# A nanobody interface on Brachyspira DhaG

The surface of Brachyspira DhaG covered by this nanobody was formed mainly by helices and loops, with a patch of leucine, alanine and methionine side chains among polar and charged residues. All structures and binding outcomes described here were computational predictions, and none was measured experimentally.

Target sequence: MELGLNDAFSMALEALKKAGSMHVDVCISIVNSHGEEIFFCKMDNALKISEKLAFKKAYSSISLKVPTSEIKKLIDESLYGLDTAMSGEIVMFGGGIPIFKDGKLLGAIGISGGAVEEDILIAKSALEVFNK

Starting nanobody: QVQLQESGGGLVQPGGSLRLSCAASGFQWNAVLDSWVRQAPGEGREWVSSINPDHAVMWYADSVKGRFTIARDNVKNTLYLLMDSLKSDDTAVYYCAKHIRIKQEKHDKYWGQGTQVTVSS

The two are predicted to dock like this:
């Protein structure tokens, strides 16, 4: 089962609704299990940089199969130096979250435009539409 | 239970090569990050290399970049470290580590037993 455009639309509509209610202007990126972007949208007043960051958050999350807020926690003292080596490729702050259904990883969503905690809340709200 | 077993260590002369293997058994789905870490006598642990399990993105410590190659065989579920141009400073016990995601928000880290690499002239 692959993540399809209709599911991405449903999640994105919920993310837009949540962002609007919070007065936060975001970009939303959804990638499939192969890291291919299948959906992107930009709220009218979202910043240009949020386009790239939304995708990078989604991509980082599908690559490491965890929320981007959790990636830094993978790097304990035994892995010191890995965070520097990942710089420029992997986003290590929140707003990217993997999309699971029935235990299977189908893709990831990336939200960028608000504070990190706001981006996380928007992403989680979108996932509630899709998750059981 | 996840169990990790390293092999391929040994005694080698400077400039030599070795290939380390880390075989994994038990529950392996949702692997997040595979790593090699080494510990020389009397020192703390030193990160060597990591690989993303699905996308083959690889990271290396500066001290080994260009000499070591991390690789993964997804069919055999085996992690490798190909070590070339070995120096005395590479003498250490080499451990593999694997991060497994057990729930959407949680992960566990597992370690192997270690394999000794000794580089002596």
């Amino acid at each position: 089962m692959e993540l399809g455009l209709n599911d991405a639309f449903s999640m994105a509509l919920e993310a837009l609704k949540k962002a609007g209610s919070m007065h936060v202007d975001v970009c939303i990126s959804i990638v499939n299990s192969h890291g291919e972007e299948i959906f992107f949208c930009k709220m009218d007043n979202a910043l240009k940089i949020s386009e790239k960051l939304a995708f990078k958050k989604a991509y980082s999350s599908i690559s490491l199969k965890v929320p981007t807020s959790e990636i830094k926690k993978l790097i304990d003292e035994s892995l010191y130096g890995l965070d520097t080596a990942m710089s420029g490729e992997i986003v290590m702050f929140g707003g990217g979250i993997p999309i699971f259904k029935d235990g299977k990883l189908l893709g990831a969503i990336g939200i960028s435009g608000g504070a990190v905690e706001e981006d996380i809340l928007i992403a989680k709200s979108a996932l509630e539409v899709f998750n059981k | 239970q996840v169990q990790l077993q390293e092999s391929g260590g040994g005694l080698v002369q400077p400039g030599g090569s070795l290939r380390l293997s880390c075989a994994a058994s038990g529950f392996q789905w949702n692997a997040v990050l595979d790593s090699w870490v080494r510990q020389a006598p009397g020192e703390g642990r030193e990160w060597v290399s990591s690989i993303n399990p699905d996308h083959a993105v690889m990271w290396y410590a500066d001290s080994v970049k260009g000499r070591f190659t991390i690789a993964r065989d997804n069919v055999k579920n085996t992690l490798y470290l190909l070590m070339d141009s070995l120096k005395s400073d590479d003498t250490a016990v080499y451990y593999c580590a694997k991060h497994i995601r057990i729930k959407q928000e949680k992960h566990d880290k597992y370690w192997g037993q270690g394999t000794q690499v000794t580089v002596s002239s």

Residues were numbered sequentially along each chain, without an antibody numbering scheme. Each design was made from, and compared with, the current lead, initially the starting nanobody.

## CDR3 and CDR2 around the hydrophobic patch

The first edit, His107 to Asp in CDR3, was expected to hurt binding greatly. The histidine had rested against target Leu74, and the variant could not be placed reliably on DhaG. A carboxylate, costly to strip of water, probably suited this nonpolar neighbour poorly.

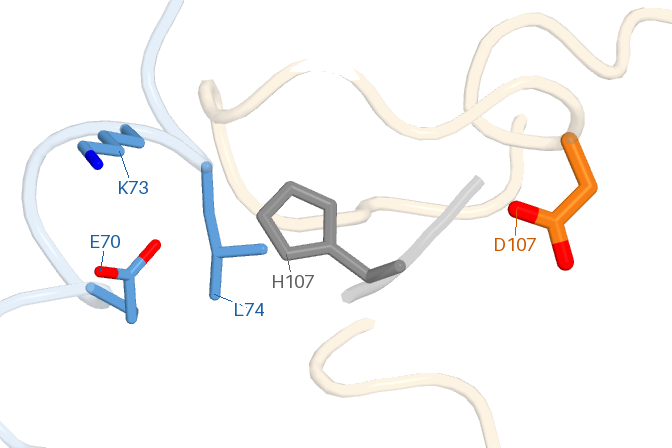
His107 to Asp, overlaid on the earlier pose, with the old side chain gray, the new one orange, and target Glu70, Lys73 and Leu74 blue. Only one of the repeated predictions is pictured each time, with dashes for its possible hydrogen bonds; the text goes by what most predictions agree on, which may be fewer bonds.

Changing Lys109 to Asn, also in CDR3, was expected to hurt severely. Lysine had formed a salt bridge with target Asp76 and a hydrogen bond with target Ser78. No dependable binding geometry emerged with asparagine, which may have been too short to engage that loop.

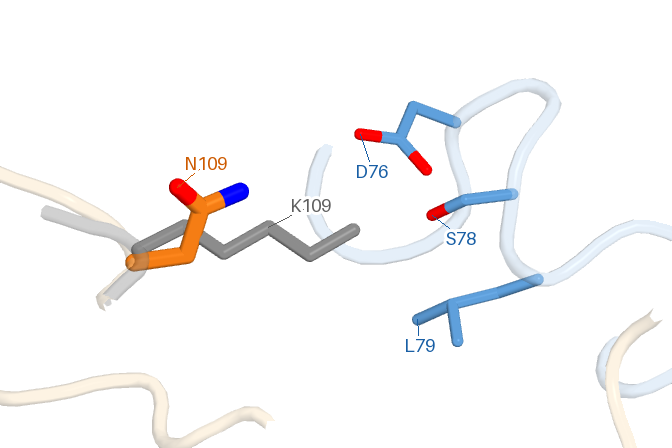
Lys109 to Asn, overlaid on the earlier pose beside target Asp76, Ser78 and Leu79.

Together, Trp59 to Ile in CDR2 and Gln104 to Arg in CDR3 were expected to hurt badly. The tryptophan had covered target Leu82, Ala85 and Met86 while hydrogen bonding to target Glu89, and the glutamine had lain against target Phe100. The binder's placement became uncertain, plausibly through loss of the broad indole ring, although either edit could have been responsible.

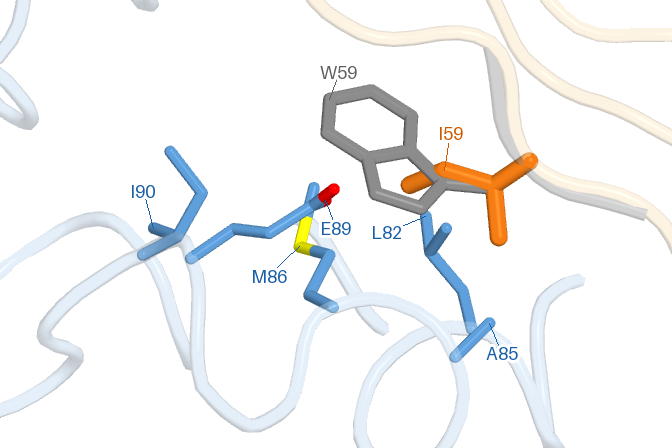
Trp59 to Ile, overlaid on the earlier pose near target Leu82, Ala85, Met86 and Glu89.

The next design combined His55 to Thr in CDR2 with His107 to Val in CDR3, and was expected to help. Valine kept the contact with target Leu74, whereas threonine gave up histidine's contact with target Ser63 and found no stable partner. An aliphatic side chain against leucine offered a reasonable explanation, but this comparison could not separate the edits. Both were carried forward in the current lead.

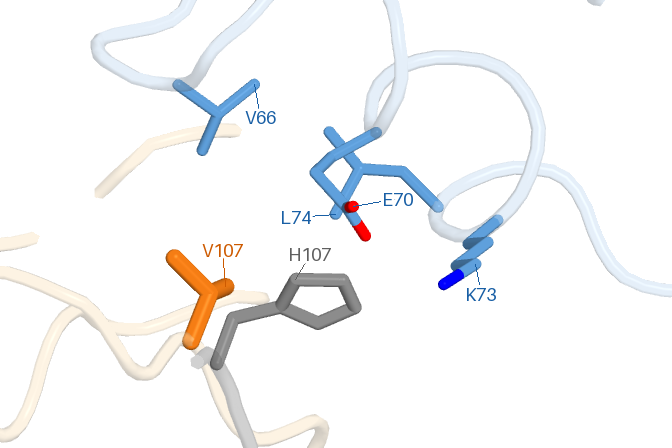
His107 to Val, with target Val66, Glu70, Lys73 and Leu74.

Val57 to Leu in CDR2 was expected to help as well. Valine had only grazed target Glu89, while leucine settled against both Glu89 and Tyr59 of DhaG, its extra carbon apparently supplying the necessary reach. Elsewhere, binder Leu33 gained contact with target Met86, and binder Thr55 with target Ser63. This design became the current lead.

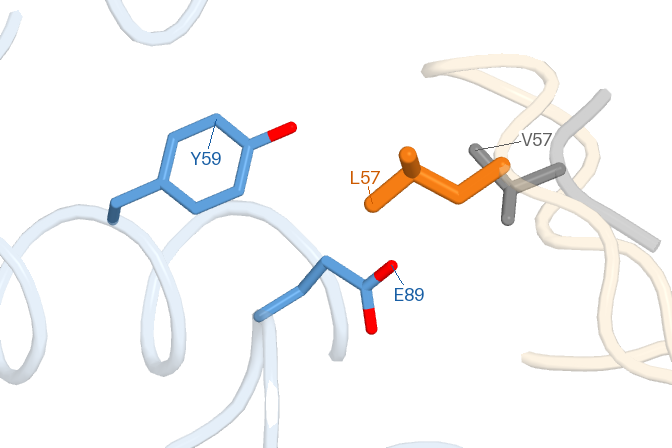
Val57 to Leu, beside target Tyr59 and Glu89.

## Contacts with target Met86, Leu74 and the Asp76 loop

Pairing Leu33 to Val in CDR1 with Lys109 to His in CDR3 was expected to hurt substantially. Leucine had touched target Met86 and lysine had bonded to target Asp76 and Ser78, but the variant gave no trustworthy complex. Both replacements were shorter, and either might have fallen short of its partners.

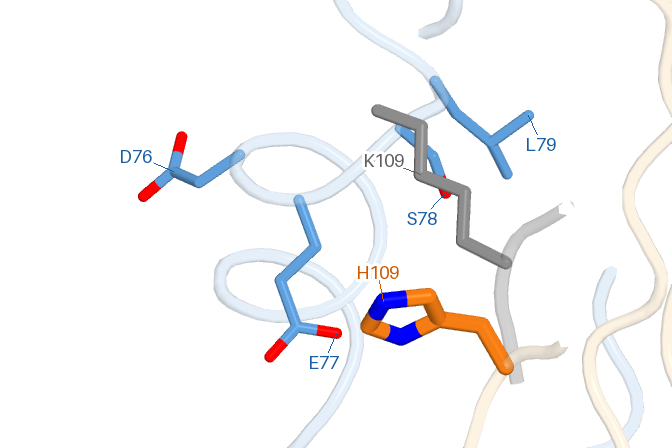
Lys109 to His, with target Asp76, Glu77, Ser78 and Leu79.

The reversion of Val107 to His was expected to hurt greatly. Without valine against target Leu74, the binder's position was unresolved. This single edit showed that the current lead depended on valine here, perhaps for its compact nonpolar shape. The contacts did not explain why the starting design had accommodated histidine more readily.

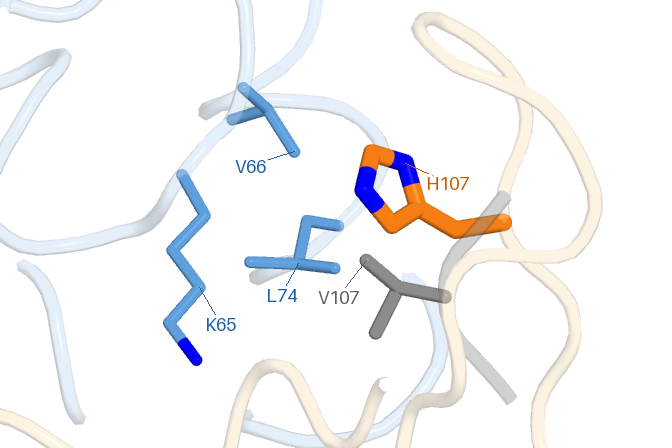
Val107 to His, near target Lys65, Val66 and Leu74.

A design carrying Leu33 to Trp and Lys109 to Asn was expected to hurt binding severely. It replaced the residues facing target Met86 and the target's Asp76 loop, and yielded no reliable arrangement. Since the asparagine edit had been damaging alone, little could be concluded about the tryptophan.

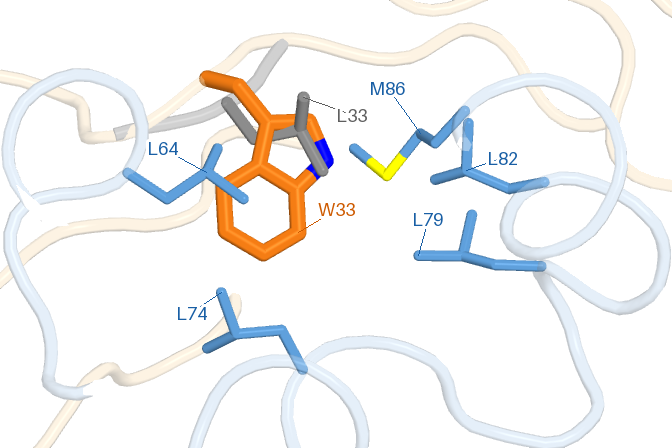
Leu33 to Trp, overlaid on the earlier pose among target Leu64, Leu74, Leu79, Leu82 and Met86.

Leu57 to Val, combined with Lys109 to Glu, was expected to hurt. Valine lost target Tyr59 and only brushed target Glu89, while glutamate kept a hydrogen bond to target Ser78 but lost the salt bridge. Binder Leu33 exchanged target Met86 for Leu64, and binder His99 and Glu105 gained target Leu79 and Pro67, respectively. In the binder framework, the Arg45 contact and Trp47 backbone hydrogen bond with target Ser78 disappeared.

The two edits could not be disentangled. However, this charge reversal cost less than neutral asparagine had, suggesting that reaching target Ser78 mattered and that charge alone did not govern the position.

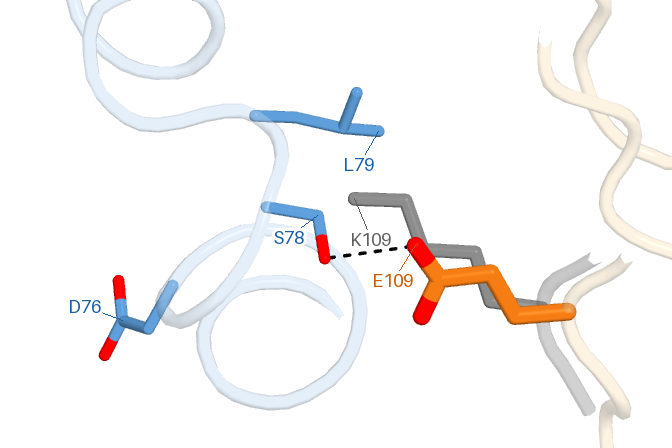
Lys109 to Glu, beside target Asp76, Ser78 and Leu79.

## Contacts with target Phe100, Leu79 and Tyr59

In CDR3, Arg101 to Leu and Gln104 to Ser were jointly expected to hurt a great deal. Both original side chains had leaned on target Phe100, a strand residue, and their replacements left the complex poorly defined. Long side chains with flat ends can lie along an aromatic ring, an ability that either edit may have compromised.

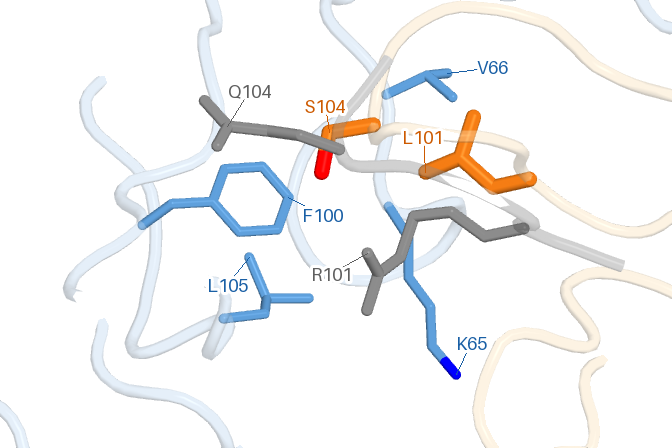
Arg101 to Leu and Gln104 to Ser, overlaid on the earlier pose with target Lys65, Val66, Phe100 and Leu105.

Introducing Ser35 to Phe in CDR1 alongside His99 to Phe in CDR3 was expected to hurt badly. Serine had scarcely reached target Leu79, whereas histidine had contacted target Leu74 and hydrogen bonded to its backbone. No convincing placement remained. Phenylalanine could not supply that bond and was much bulkier than serine, so either edit was suspect.

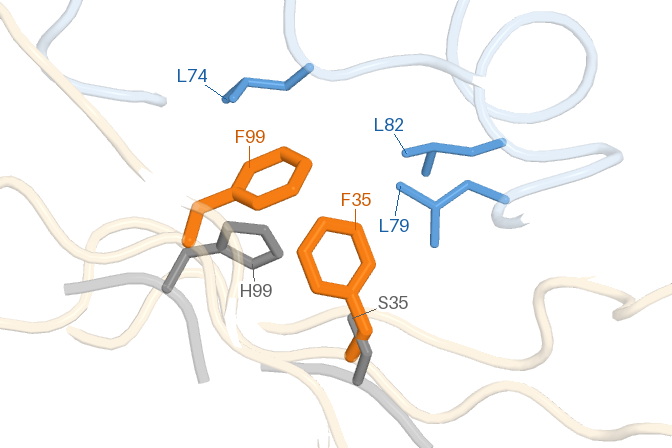
His99 to Phe and Ser35 to Phe, with target Leu74, Leu79 and Leu82.

Leu57 to Ile was expected to hurt. Isoleucine only skimmed target Tyr59 and Glu89, where leucine had fitted closely, and binder Thr55 lost target Ser63. Because the two side chains are isomers, the difference probably lay in shape, with isoleucine branching nearer the backbone.

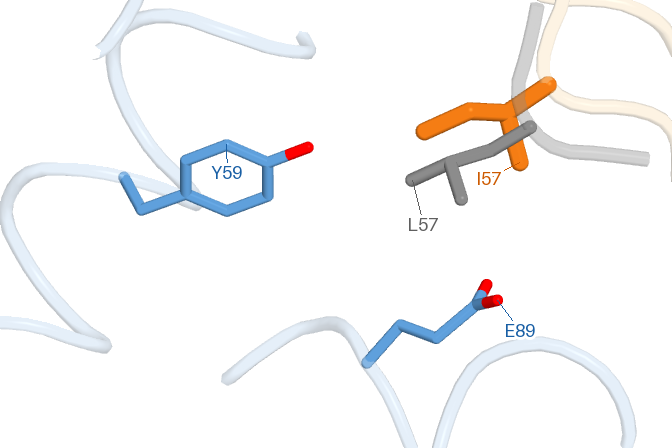
Leu57 to Ile, beside target Tyr59 and Glu89.

On its own, Arg101 to Val was expected to hurt severely. Valine retained contact with target Phe100 and added target Val66, but the binder shifted. The backbone hydrogen bond to target Lys65 passed from binder Ala31 to Val32, which lost target Leu64. Binder Leu33 moved from target Met86 to Leu64, and binder Asn52 gained a hydrogen bond to the backbone of target Ile62. The shorter side chain may have reached the ring only at the expense of the overall fit.

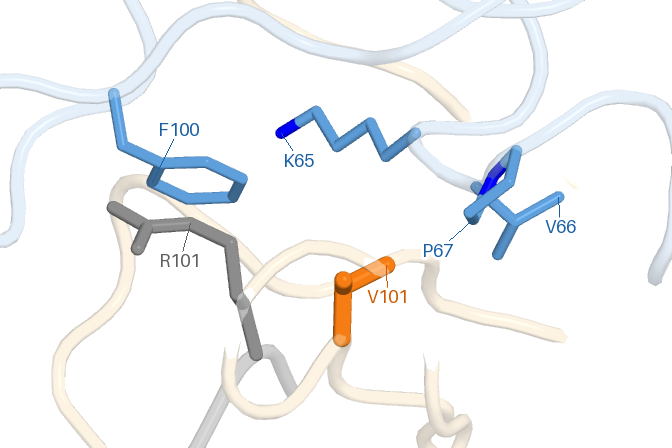
Arg101 to Val, with the old binder overlaid on the new pose near target Lys65, Val66, Pro67 and Phe100.

## The target segment from Leu79 to Glu89

The single edit Ser35 to Phe was expected to hurt greatly. Serine's contact with target Leu79 had been marginal, yet the variant could not be positioned with any certainty. The aromatic ring probably lacked room, either against the target or within the nanobody.

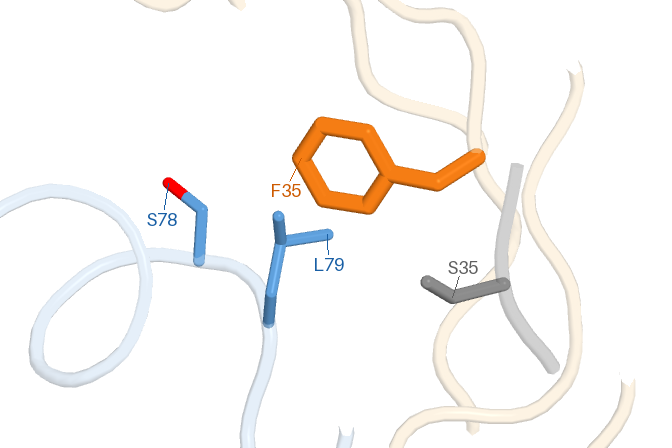
Ser35 to Phe, beside target Ser78 and Leu79.

Changing binder Trp59 to Asp was expected to hurt substantially. The edit removed the ring covering target Leu82, Ala85 and Met86, and no credible complex was obtained. Aspartate offered little nonpolar surface and might also have repelled target Glu89, which had accepted the tryptophan's hydrogen bond.

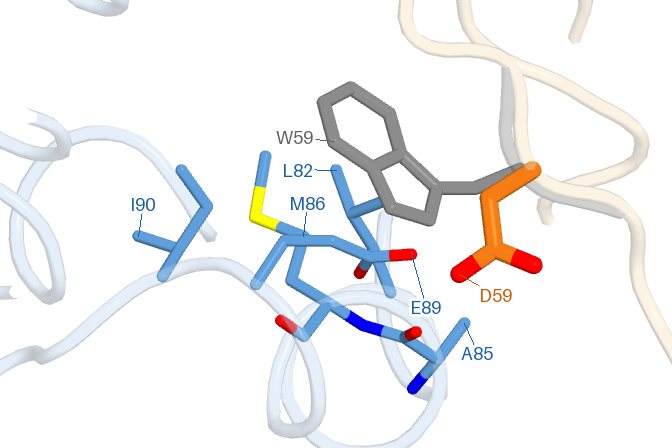
Trp59 to Asp, overlaid on the earlier pose with target Leu82, Ala85, Met86 and Glu89.

Ser35 to Leu was expected to hurt badly. Serine's light touch on target Leu79 gave way to an indeterminate binding mode. As with phenylalanine, the result suggested that this position could not accommodate a large hydrophobic side chain, even beside a target leucine.

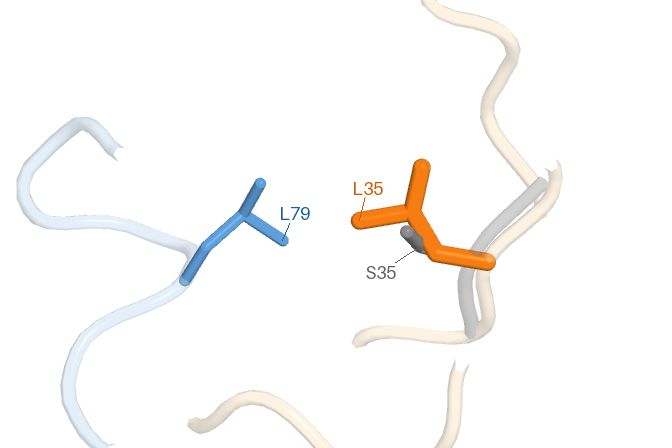
Ser35 to Leu, overlaid on the earlier pose beside target Leu79.

## The interface as a whole

The best design carried His55 to Thr, Val57 to Leu and His107 to Val. Together these edits were expected to help greatly relative to the start, and the interface was predicted with moderate confidence.

Final nanobody: QVQLQESGGGLVQPGGSLRLSCAASGFQWNAVLDSWVRQAPGEGREWVSSINPDTALMWYADSVKGRFTIARDNVKNTLYLLMDSLKSDDTAVYYCAKHIRIKQEKVDKYWGQGTQVTVSS

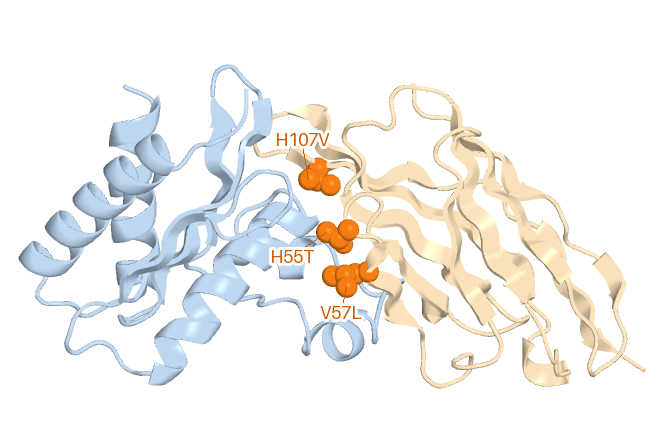
The final complex, with DhaG pale blue, the nanobody pale orange and side chains differing from the start as orange spheres.

The predictions favored a binder that covered the target's hydrophobic patch around Leu82 and Ala85 with Trp59 and framework Trp47, although the latter was never varied. They preferred Leu57 to valine or isoleucine against target Tyr59 and Glu89, and compact, nonpolar Val107 against target Leu74. Long side chains were favored at binder Arg101, against target Phe100, and at binder Lys109, against target Asp76 and Ser78. Binder Leu33, Thr55, His99 and Gln104 also made contacts but were never edited alone, and the salt bridge from binder Asp54 to target Lys65 went untested.

On the binder, the predictions argued against aspartate at positions 59 and 107, a return to histidine at 107, shorter side chains at 101 and 109, and hydrophobic bulk in place of the small serine at 35.